An arginine in a loop near the N terminus of FabZ stands out at this site, surrounded by the heavy chain of the starting antibody Fv. The light chain lies across neighboring helices and reaches a loop glutamate.

FabZ sequence: MNILPRKITDKAVVENLIPQKAPFVMVDSLHAFSSEMITAGLTVTADNLFTDNNNFQESGIIEHMAQSVALHTGYDFFLKEEHAPTGYIGAIKKITIEELPKVGDTLITTVHILQEFMGITLVSVSTKCNGEVIAIGEMKTALA

Starting Fv: VH: QVQLQESGPGLVKPSQTLSLTCSFSGFPLNTDDIAVGWIRQPSGKGLEWLAYIDYDDEKEYNPSLKSRLTISKDTSKNQVSLKITSVTAADTAVYFCARLKGTIIDYWGQGTLVTVSS VL: DIQMTQSTSSLSASVGDRVTITCRASQRTARFLAWYQQKPGKAVKLLIYYSNYLFSGVPSRFSGSGSGTDYTLTISSLQQEDFATYFCQQFRSYPYTFGQGTKLEIK

All structures and outcomes here come from computation, not measurement. Antibody residues carry H: or L: for the heavy or light chain and are numbered sequentially along each; unprefixed residues, such as that arginine, R6, belong to FabZ. Each mutant is built on and compared with the current lead, initially the starting Fv.

L:Y53->N replaces a CDR-L2 tyrosine that rests on the helical residues A12, V13 and N16 and hydrogen-bonds to N16. The modelled interaction gets much weaker. The Fv can no longer be placed reliably, possibly because the short, polar asparagine cannot cover this helix face.

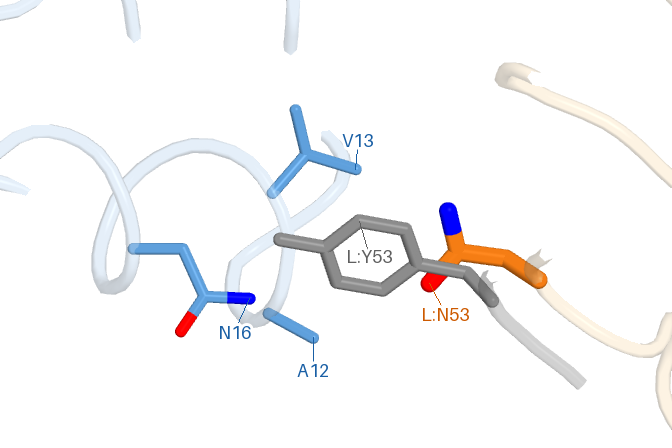
L:Y53->N beside A12, V13 and N16, with the old side chain in gray, the new one in orange and FabZ residues in blue. The close-ups each come from a single predicted structure, whose polar contacts are dashed; some don't hold up in repeat predictions, and the text doesn't count them.

L:R28->S is paired with L:Y53->I, at the same helix contact. The CDR-L1 arginine forms a salt bridge with E81 and a hydrogen bond to the L79 backbone. The calculation strongly disfavors the pair. No dependable complex emerges, and the cost could come from losing the charge, the flat ring or both.

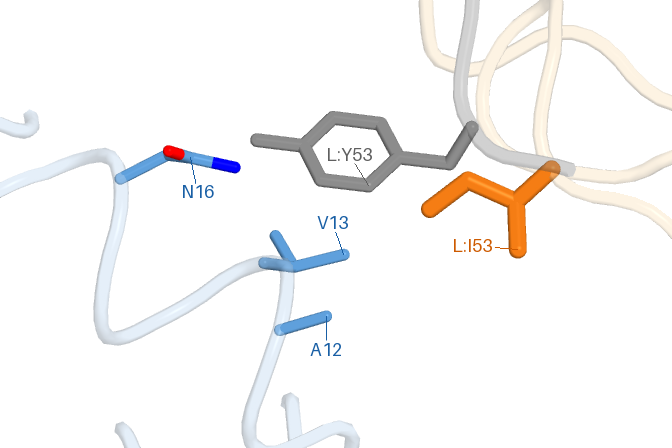
L:Y53->I next to A12, V13 and N16.

H:A35->E puts an acid in CDR-H1, where alanine only grazes R6. This is expected to hurt badly. Although glutamate could in principle pair with arginine, the binding geometry becomes uncertain. There may be too little room, and R6 already has an acidic partner in H:D54.

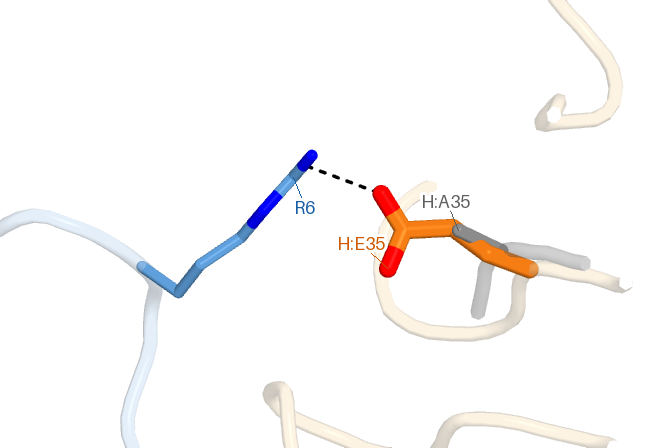
H:A35->E near R6.

L:Y53->F removes the hydroxyl from the ring lying on A12, V13 and N16. The modelled interface improves, and this mutant becomes the current lead. Phenylalanine covers the same residues without the hydrogen bond to N16. Taken with the asparagine and isoleucine mutants, this suggests that the aromatic surface is what matters here.

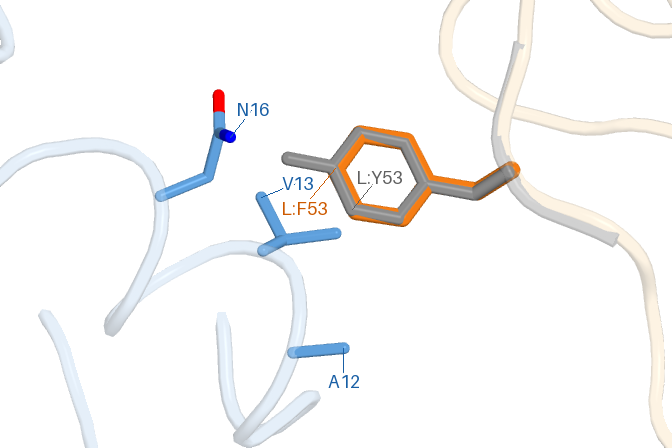
L:Y53->F against A12, V13 and N16.

L:A30->N enlarges a CDR-L1 alanine that sits against E81 in the current lead. The substitution is expected to reduce affinity sharply. There is no trustworthy placement from which to read contacts, but the amide may crowd a close approach between loop and target.

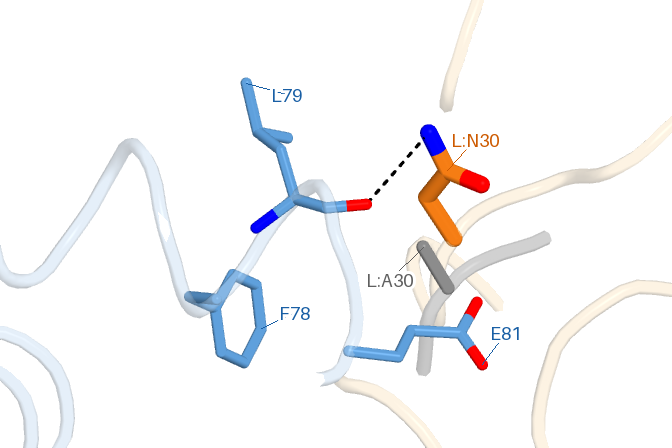
L:A30->N with F78, L79 and E81.

L:R31->K and L:Y50->I together alter residues that contact F78, with the CDR-L2 tyrosine also touching V13. The modelled interface deteriorates severely, leaving the Fv without a well-defined position. Both substitutions remove planar groups that could lie against a phenyl ring, though their effects cannot be separated.

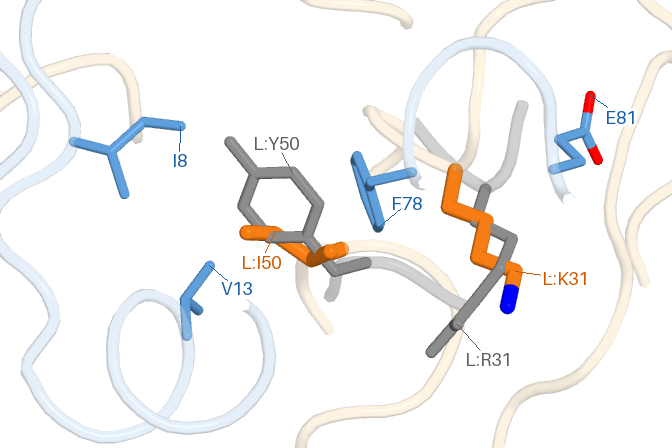
L:R31->K and L:Y50->I among I8, V13, F78 and E81.

L:R31->Y exchanges the CDR-L1 arginine on F78 for an aromatic residue. It is expected to enhance affinity and joins L:F53 in the current lead. Tyrosine keeps the F78 contact and also leans on E81, so a broad ring probably suits this spot better than a flexible, charged side chain.

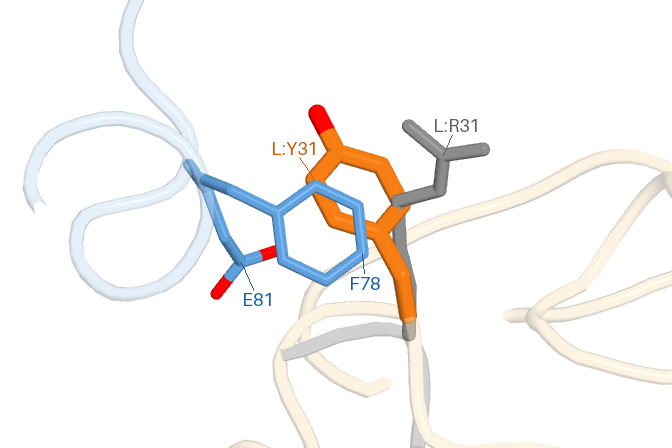
L:R31->Y beside F78 and E81.

H:T103->W replaces a CDR-H3 threonine nestled against R6. The calculation heavily disfavors it and finds no convincing arrangement of the complex. The indole is plausibly too bulky for the space around R6, which H:Y52 and H:D54 also border.

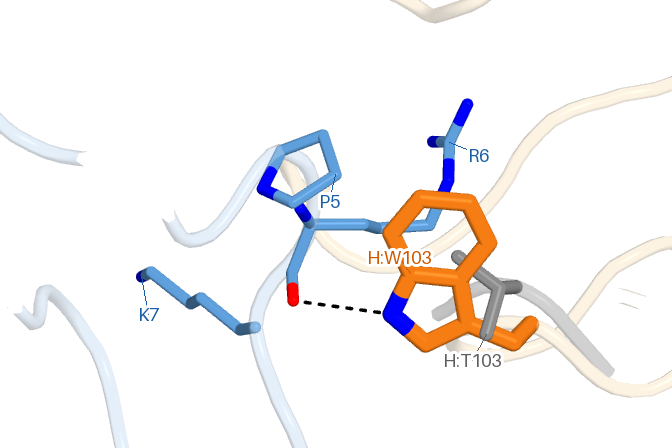
H:T103->W near P5, R6 and K7.

H:G102->P comes with L:R28->H. The CDR-H3 glycine hydrogen-bonds to R6 through its backbone, while the arginine engages E81 and the L79 backbone. The modelled interaction becomes far weaker, and the binding mode is unresolved. Proline restricts the backbone and lacks an amide hydrogen, while histidine is shorter than arginine and mostly neutral, so either could be responsible.

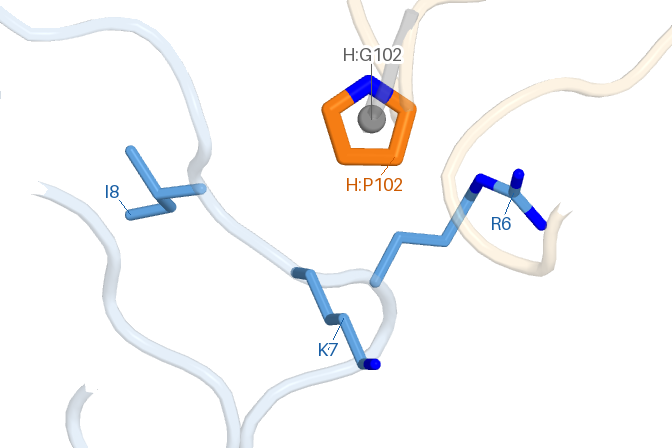
H:G102->P with R6, K7 and I8, the mutant superimposed on the earlier design's pose.

L:A30->K places a positive charge where alanine meets E81. This is expected to hurt considerably. The prediction yields no reliable complex, and thus no evidence of a new salt bridge. Since asparagine fares similarly, small size seems more important here than complementary charge.

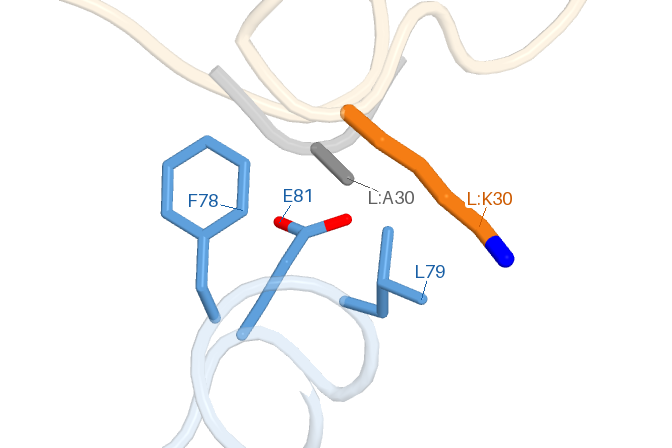
L:A30->K alongside F78, L79 and E81.

H:D33->Y changes a CDR-H1 aspartate that touches T9 and hydrogen-bonds to it. A large drop in affinity is expected. The Fv's position becomes uncertain, perhaps because a long aromatic side chain cannot reproduce the carboxylate's short polar link to threonine.

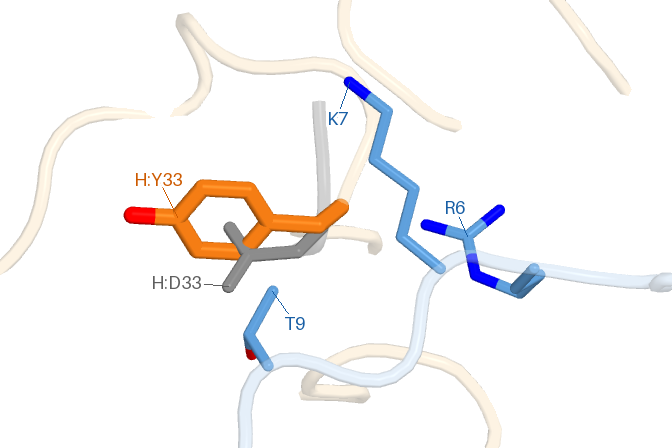
H:D33->Y near R6, K7 and T9.

H:D32->F replaces the adjacent aspartate, which lies along K7 and forms a salt bridge with it. The modelled interface deteriorates markedly. Phenylalanine contacts K7, T9 and the FabZ histidine H31, and L:Y50 now reaches I8, but the salt bridge is gone. The added packing apparently cannot make up for that charge pair.

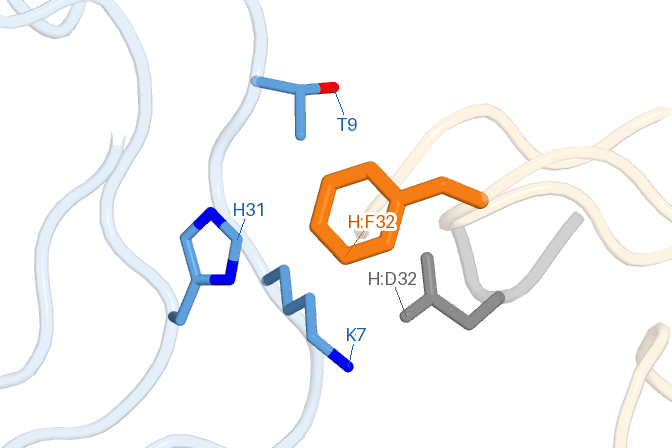
H:D32->F with K7, T9 and H31 of FabZ.

L:F32->Q is combined with L:Y96->W. The CDR-L1 phenylalanine rests on Y75, F78 and L79, whereas the CDR-L3 tyrosine has no persistent contact with FabZ. The calculation favors this mutant, and both substitutions enter the current lead. Glutamine only brushes Y75 and L79, tryptophan makes no lasting target contact, and L:A30 shifts its packing from E81 to L79. These contacts do not explain the gain, and neither substitution can be credited alone.

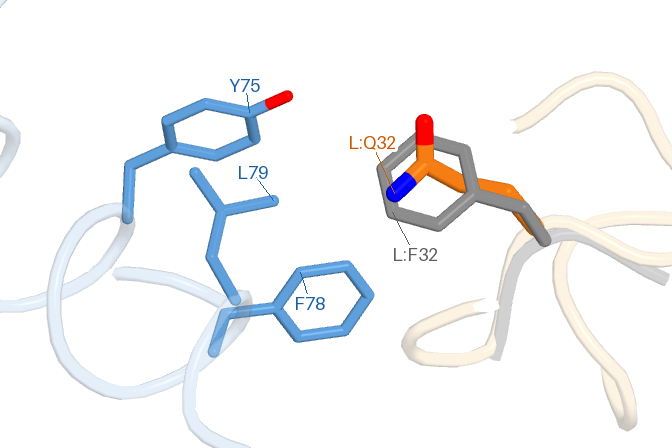
L:F32->Q beside Y75, F78 and L79.

H:A35->Q introduces a neutral amide in place of the alanine at the edge of R6. The modelled interaction gets much weaker. Glutamine does press against R6 and hydrogen-bond to it, but the backbone hydrogen bond from H:D33 to R6 disappears. Together with the glutamate result, this suggests that a longer side chain disturbs how the heavy chain holds the arginine.

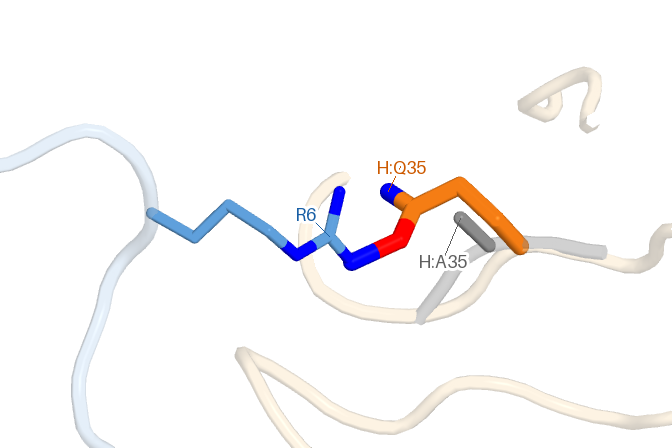
H:A35->Q next to R6.

L:F55->Q alters a CDR-L2 residue with no consistent target contact. The modelled interaction is essentially unchanged, and the current lead keeps its phenylalanine. Glutamine does not engage FabZ either, which likely accounts for the indifference.

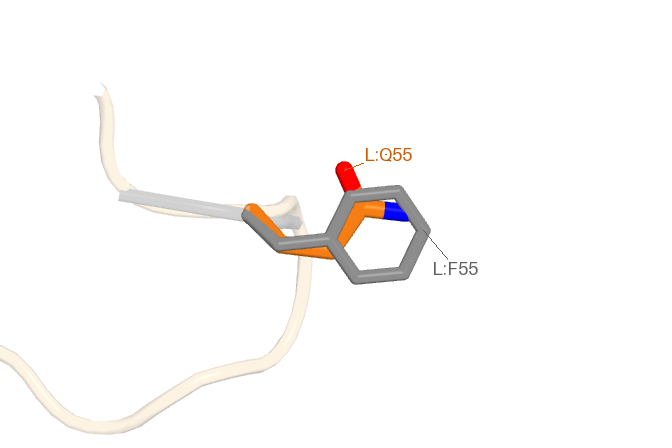
L:F55->Q, with no FabZ residue close enough to be drawn.

The best design overall carries L:R31->Y, L:F32->Q, L:Y53->F and L:Y96->W with the original heavy chain. The calculation favors it by a wide margin over the start and predicts its interface with confidence.

Final Fv: VH: QVQLQESGPGLVKPSQTLSLTCSFSGFPLNTDDIAVGWIRQPSGKGLEWLAYIDYDDEKEYNPSLKSRLTISKDTSKNQVSLKITSVTAADTAVYFCARLKGTIIDYWGQGTLVTVSS VL: DIQMTQSTSSLSASVGDRVTITCRASQRTAYQLAWYQQKPGKAVKLLIYYSNFLFSGVPSRFSGSGSGTDYTLTISSLQQEDFATYFCQQFRSYPWTFGQGTKLEIK

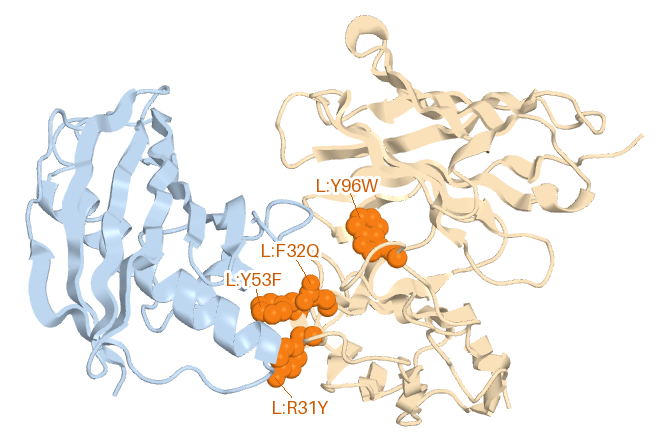
The whole final complex, with FabZ in pale blue, the Fv in pale orange and the side chains that differ from the start as orange spheres.

Along the FabZ loop from R6 to T9, the predictions favor a close, largely polar fit. That means aspartates at H:32 for K7, H:33 for T9 and H:54 for R6, with H:Y52, the H:G102 backbone and a compact H:T103 also holding R6, and H:K101 resting on T9.

Over the helices, the predictions favor aromatic rings: L:F53 on A12, V13 and N16, L:Y50 between V13 and F78, and L:Y31 on F78 and nearby E81. The framework residue L:Y49 spans D10 and V13, while L:R28 and the backbones of L:A30 and L:G68 give E81 polar partners. The ring at L:32 can give way to glutamine, at least alongside L:W96.

Alanine is preferred at H:35 and L:30. The changes to avoid are longer side chains there, even with an attractive charge, bulky rings at H:32, H:33 or H:103, and loss of the aromatic ring at L:53.